Mutations in a nanobody against a dinitrogenase iron-molybdenum cofactor biosynthesis domain-containing protein

The target, from Synergistaceae, has the sequence: MTIAVAAEGNTGDSKTSDRFARSPWFLLFSEDGRFLKALKTDPSEHGAAAMAVGLLAENGVQVVLAPQLGPNAVTALRQGDIKAYACSAATAQEAVKLYLSGDLERLA

The starting nanobody, numbered sequentially along its chain, is: QVQLQQSGGGLVQAGGSLRLSCAASGRTSSNAIVGWFRQAPGKEREFVGGINLRGGITTYADSVRGRFTISRDDAKATVYLQMNSLKPEDTAVYYCATLSRLRSGQVIRVYLIWGQGTQVTVSS

In silico complex, binder last:
């Protein structure tokens, strides 16, 4: 099981991104919170949510951390059986810590 | 690299049907994700629907749900967009696109490769 964080940079110290589908990075963590790898994205400005969700599913992602989701992202995540939780944190690693402690609200 | 060749399209009356094709050539990915997009005159390009080729899971924009269906023929490396109950507002240039990946250490750069586009015109 893999956790993805929408992020502004390519390390665990990176700030979480304000948007899911247009995030420049998805940072992948194991279920015990260990950083695995970074996905650099360059999605089209035209409805990248479904493409982003497909990418995350392909990488075994079952949980996404992001501050908010648009309706296209909610639809895509539900169809891909990926849970999403609300998080805006100074770092991606902190977002994962908050998720693992059970402190985050479900977005989808 | 992957190249996408589109075919289909044309002029059809409202209420009619049309099927677009998107054939991949060159190096293909077994994990490819293919999306359909469209751009109407004077508007931004918008997502129509997509398919993850590994599991066959499809996603659709609300404006086309129930009318458009994405399918595939793995032997031909081709993805189809079946468009039913067409409306004049479906008039647009339709594009297929696929995700491609370039690995650099622990960073995987993901980008889109686009087909050439095909015109769909729905007359009232």

All structures and binding outcomes here are computed predictions, not measurements.

The first mutant makes T98→S, V107→W and R109→F in CDR3 of the starting nanobody, which has no reliable placement on the target. Following these mutations, it is predicted to bind more weakly. It too finds no settled position, so contacts cannot explain the decline.

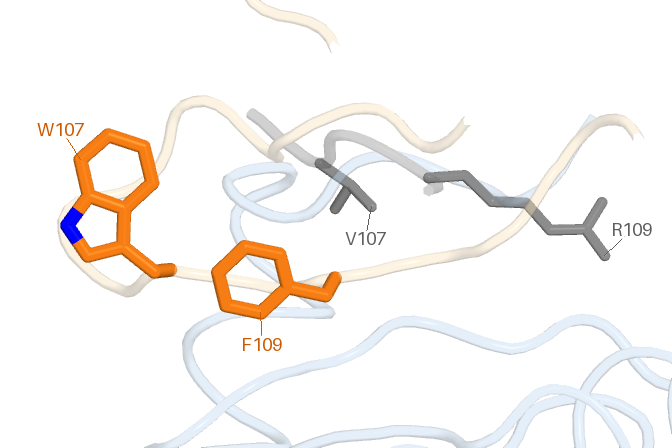
V107→W and R109→F, with the old binder overlaid on the new pose, old side chains gray and new ones orange; target residues, blue elsewhere, are too distant to draw. Dashes in these pictures mark polar contacts in a single prediction; some don't hold up in repeat predictions, and the text doesn't count them.

Again from the start, N31→S and A32→G alter CDR1, while I108→V and R109→Y alter CDR3. The model suggests higher affinity, and this mutant becomes the baseline. V108 forms backbone hydrogen bonds with target A38 and K40 and rests against L39, while Y109 lies along target K40. S31 grazes target E58, to which the G32 backbone hydrogen-bonds. CDR3 appears to pair with a target strand, perhaps helped by removing a positive charge beside its lysine, though no mutation is tested alone.

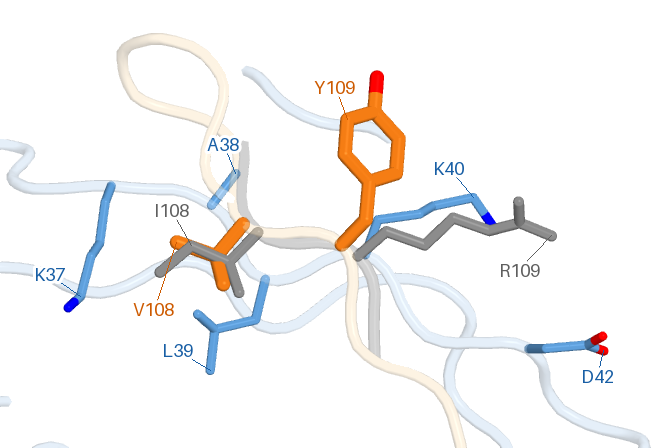
I108→V and R109→Y beside target A38, L39 and K40.

The next mutant combines I57→T in CDR2 with L99→E, Q106→N and V110→S in CDR3. I57 skims target Q79, L99 covers target M51 and L55, Q106 hydrogen-bonds to the backbone of target L36 and A38, and V110 pairs with target K40 while touching L55. The predicted change in binding is a large decrease. The pose becomes uncertain, plausibly because charged and polar groups suit the hydrophobic M51–L55 patch poorly.

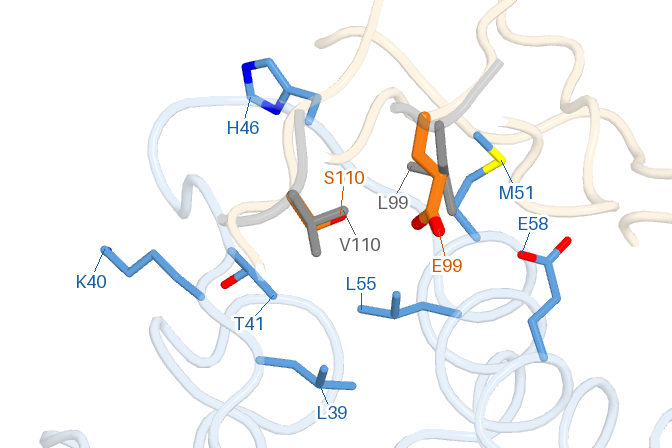
V110→S and L99→E near target K40, M51 and L55.

I33→V, L99→Y, R103→P and V107→G follow. I33 in CDR1 meets target helix residues M51, G54 and E58, beside L99; in CDR3, R103 sits near the like charge of target K37, and V107 leans on target W25. With these introduced, the predicted verdict is little change, and the baseline stays. V33 keeps M51 and G54, and Y99 keeps M51 and L55. P103 leaves the target, G107 only brushes A38, and V108 loses L39, but Q106 reaches W25. Relieved repulsion may offset lost packing.

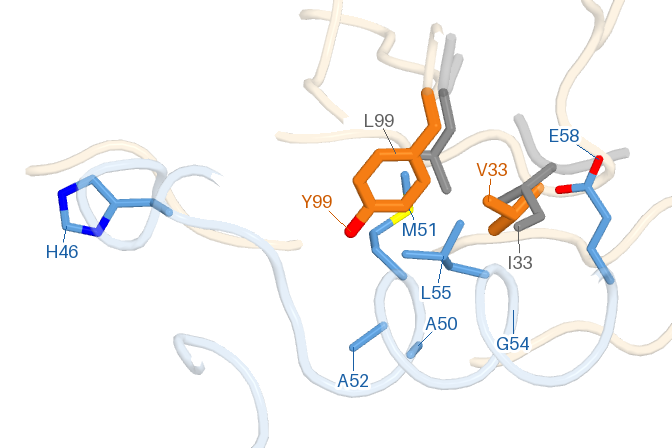
I33→V and L99→Y against target M51, G54 and L55.

Another mutant carries I33→L, R54→Y, R103→K and Y109→K. I33 lies on the target helix, R54 in CDR2 has no lasting contact, R103 neighbours target K37, and Y109 lines target K40. Afterwards, the nanobody is predicted to bind more weakly. No dependable pose remains; placing a lysine against target K40 is one possible cause.

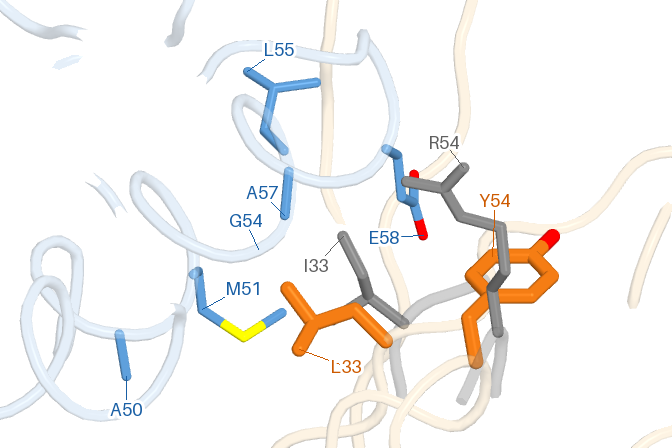
I33→L and R54→Y near target M51, G54 and E58.

L99→I, V108→T and V110→D change the leucine over target M51 and L55 and both valines paired with the target strand. The model suggests much lower affinity. The nanobody loses its defined position. Side-chain changes need not break backbone bonds, but threonine and aspartate probably make poor partners for target L39 and L55.

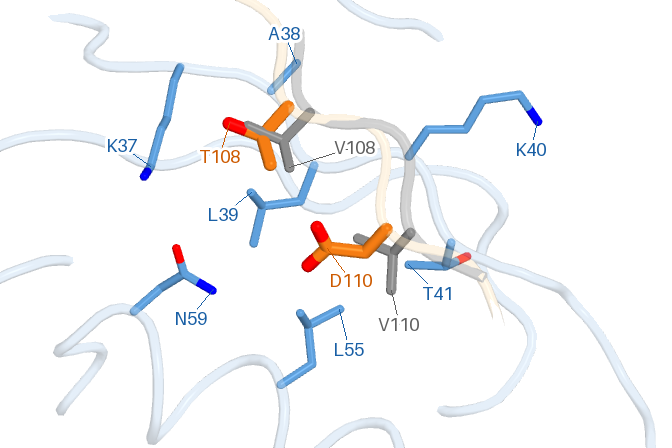
V110→D and V108→T beside target L39, K40 and L55.

I33→V is next paired with Q106→V, altering a contact with the target helix and the glutamine bonded to the backbone of target L36 and A38. The computed effect on binding is a large decrease, with no trustworthy pose. Valine cannot make glutamine's side-chain hydrogen bond, which may matter in this baseline, but the contacts do not establish a cause.

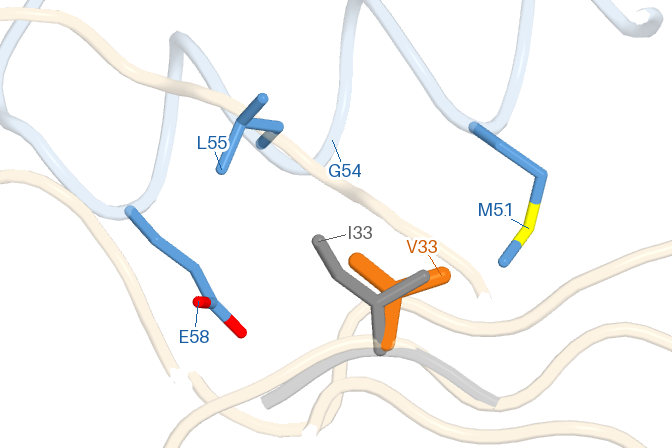
I33→V near target M51, G54 and E58, with the mutant overlaid on the earlier pose.

G32→N and I33→L change adjacent CDR1 residues, the first bonded to target E58 and the second touching target M51, G54 and E58. If they are introduced, binding is expected to stay about the same, so neither is kept. N32 preserves the backbone bond. L33 loses M51, but its backbone and S31 both gain hydrogen bonds to E58, a seemingly even exchange.

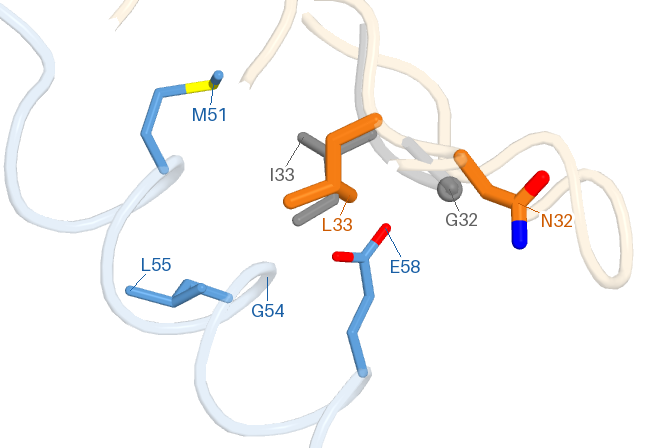
I33→L and G32→N beside target G54 and E58.

L99→A and Y111→L shrink two CDR3 residues, of which L99 covers target M51 and L55 and Y111 has no persistent contact. Following them, predicted binding is much weaker. The placement is no longer reliable. Alanine is probably too short to cover the patch, although Y111 might also support the loop.

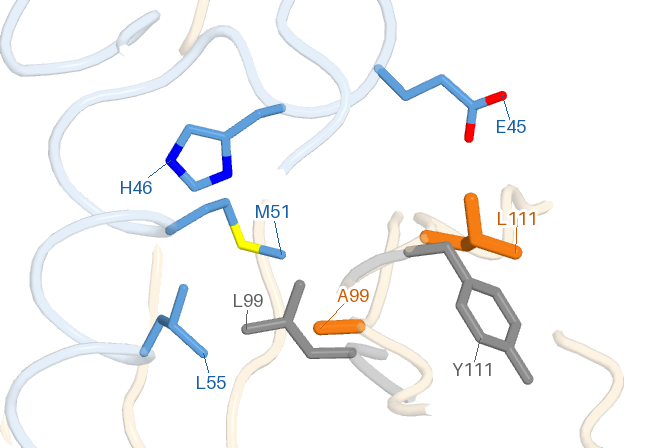
L99→A and Y111→L near target H46, M51 and L55.

I33→T, Y109→S and L112→R replace residues lying against the target's helix, K40 and E45, respectively. The model puts affinity far below the baseline's. No clear pose emerges. Each mutation trades nonpolar surface for a polar group, and any attraction between R112 and target E45 apparently fails to compensate.

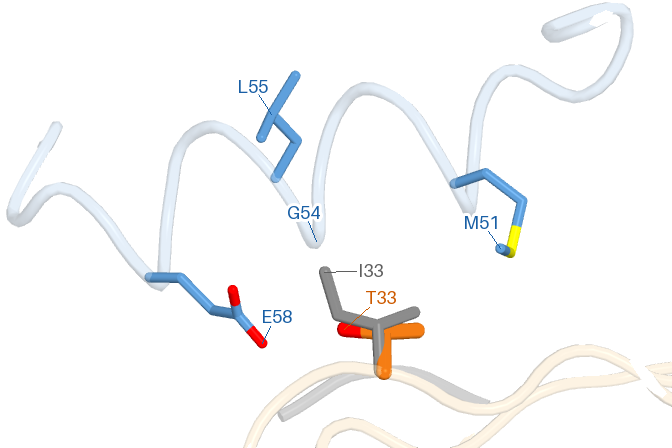
I33→T near target M51, G54 and L55, with the mutant overlaid on the earlier pose.

The next set is I33→F, G35→V, R54→V and V107→N. I33 rests on the target helix, G35 just reaches target M51, R54 has no stable partner, and V107 touches target W25. The predicted change is a steep fall in binding. The pose is unresolved; added bulk at 33 and 35 may crowd the helix.

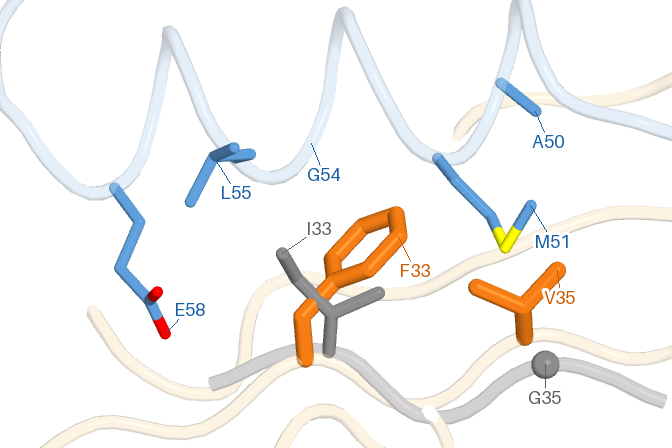
I33→F and G35→V facing target M51 and G54.

S31→R, G35→F and V107→I enlarge residues that graze target E58, graze target M51 and contact target W25, respectively. With them, the expected verdict is severe impairment. The nanobody again has no settled placement. Both substitutions of G35 accompany large losses, suggesting little room there, though neither is isolated.

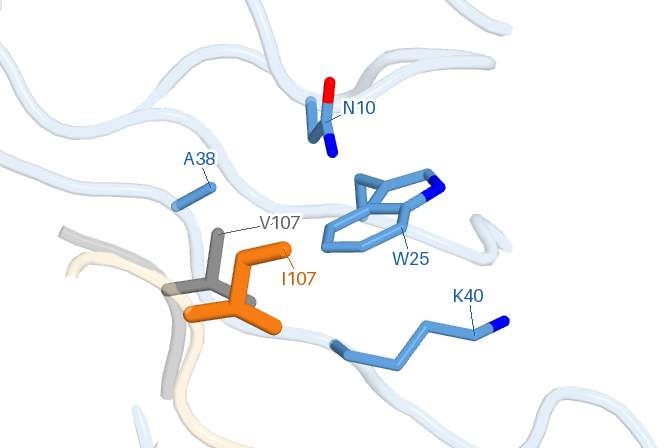
V107→I among target N10, W25, A38 and K40.

I33→V, on the target helix, is now combined with L53→R, at a CDR2 position with no regular contact. Following this pair, the nanobody is predicted to bind more strongly, and it becomes the baseline. V33 retains target M51, G54 and E58 and adds a backbone hydrogen bond to E58, which R53 lightly touches. A positive charge near this glutamate may help, and the smaller valine may let the backbone approach.

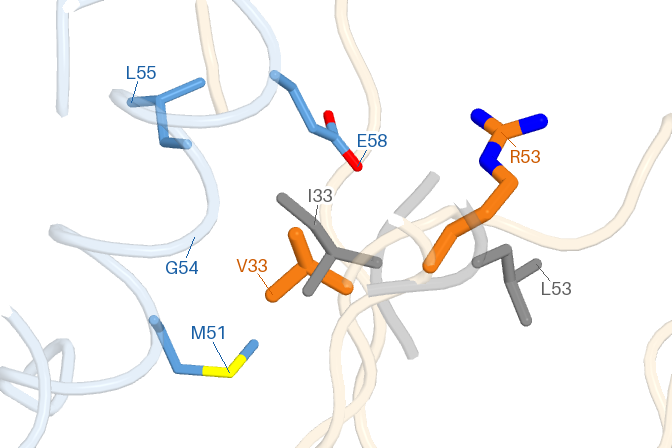
I33→V and L53→R beside target M51, G54 and E58.

T58→I, R101→L and Q106→V come next. The backbone of T58 in CDR2 bonds to target Q79, R101 in CDR3 forms a salt bridge with target E58, and Q106 bonds to target L36 and A38. The model suggests much higher affinity, and all three enter the baseline. I58 and V106 keep the backbone bonds to Q79 and A38, V106 gains target F35, and L101 brushes target L55. Framework residues F37 and F47 now meet target M51, and N52 settles against target E58, while the bonds from G32 to E58 and T59 to Q79 disappear. Broader hydrophobic contact seems to outweigh the lost polar bonds. Since Q106→V earlier accompanied a large loss, its effect probably depends on the surrounding sequence.

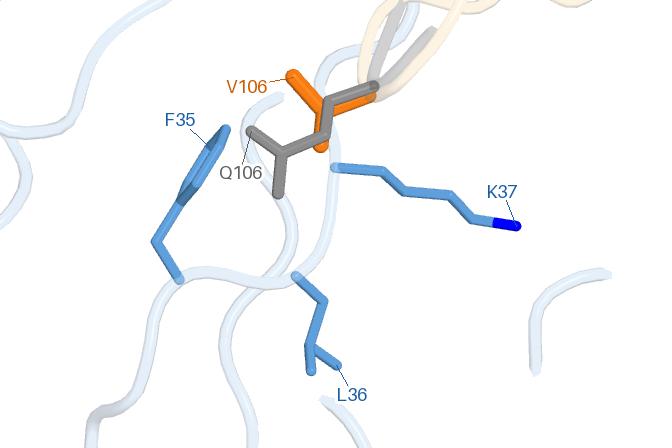
Q106→V beside target F35, L36 and K37.

S30→T, N52→D and L112→Q alter a CDR1 serine without steady contact, the CDR2 asparagine hydrogen-bonded to target E58, and a leucine now against target H46. The computed result is a large decrease in binding. The pose becomes unreliable, perhaps because aspartate cannot donate that hydrogen bond and repels the glutamate.

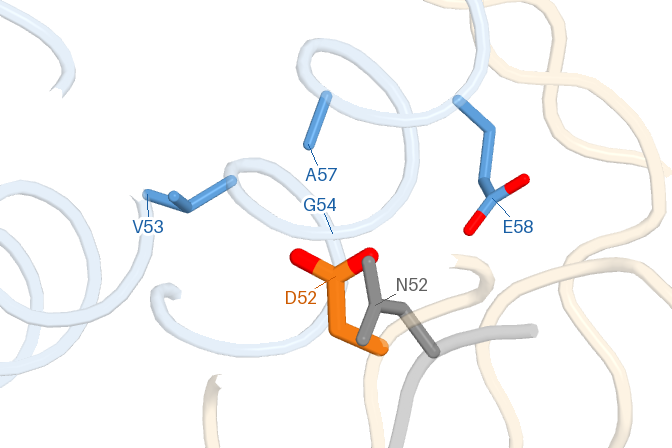
N52→D near target G54, A57 and E58, with the mutant overlaid on the earlier pose.

S31→N, N52→T, V108→L and Y109→L affect a light contact with target L55 and E58, the bond to E58, and the residues against target L39 and K40. If they are introduced, the predicted verdict is marked impairment. L108 keeps the strand pairing and L39 and adds target K37, and L109 still meets K40. However, N31 loses contact, T52 only skims target G54 and E58, F47 loses target A48, and V106 loses target F35. The missing E58 bond and loosened packing may account for the decline.

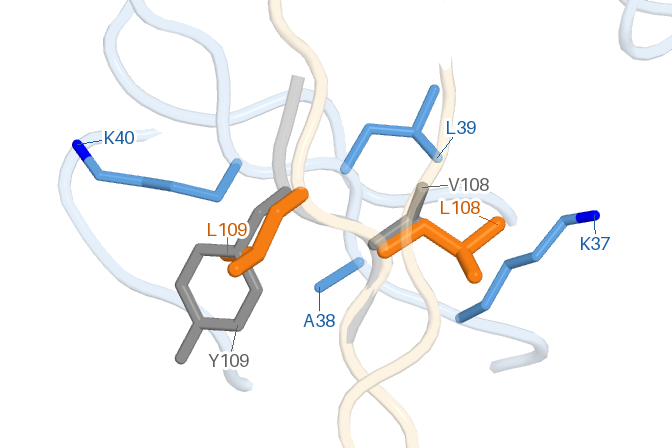
V108→L and Y109→L along target K37, A38, L39 and K40.

The best design carries N31→S, A32→G, I33→V, L53→R, T58→I, R101→L, Q106→V, I108→V and R109→Y, and is predicted to bind far better than the start, with a well-defined interface.

Its sequence is: QVQLQQSGGGLVQAGGSLRLSCAASGRTSSSGVVGWFRQAPGKEREFVGGINRRGGIITYADSVRGRFTISRDDAKATVYLQMNSLKPEDTAVYYCATLSLLRSGVVVYVYLIWGQGTQVTVSS

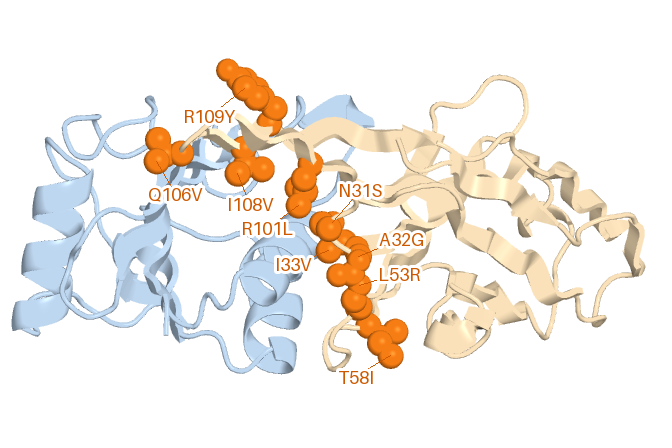
The final complex, with the target pale blue, the binder pale orange and side chains that differ from the start as orange spheres.

The predictions favor a binder that pairs with the target's strand while covering its neighbouring helix. Binder V106, V108 and V110 supply backbone bonds to target A38 and K40 and compact nonpolar side chains for F35, L39 and L55, with binder V107 against target W25 and Y109 along K40. Target M51 and L55 call for hydrophobic cover, provided by binder V33, F37, F47 and L99. Target E58 favors hydrogen-bond donors and positive charge, from binder N52, the R53 backbone and a salt bridge with R54. At the edges, binder I57, I58 and T59 engage the target helix bearing A76 and Q79, and binder L112 meets target H46.

Because the mutations come in groups, the cautions are inferences. The predictions disfavor polar or charged replacements at binder 108 and 110, a small or acidic residue at 99, bulk at 35, positive charge at 109, and loss of the asparagine at 52, including to an acid facing target E58.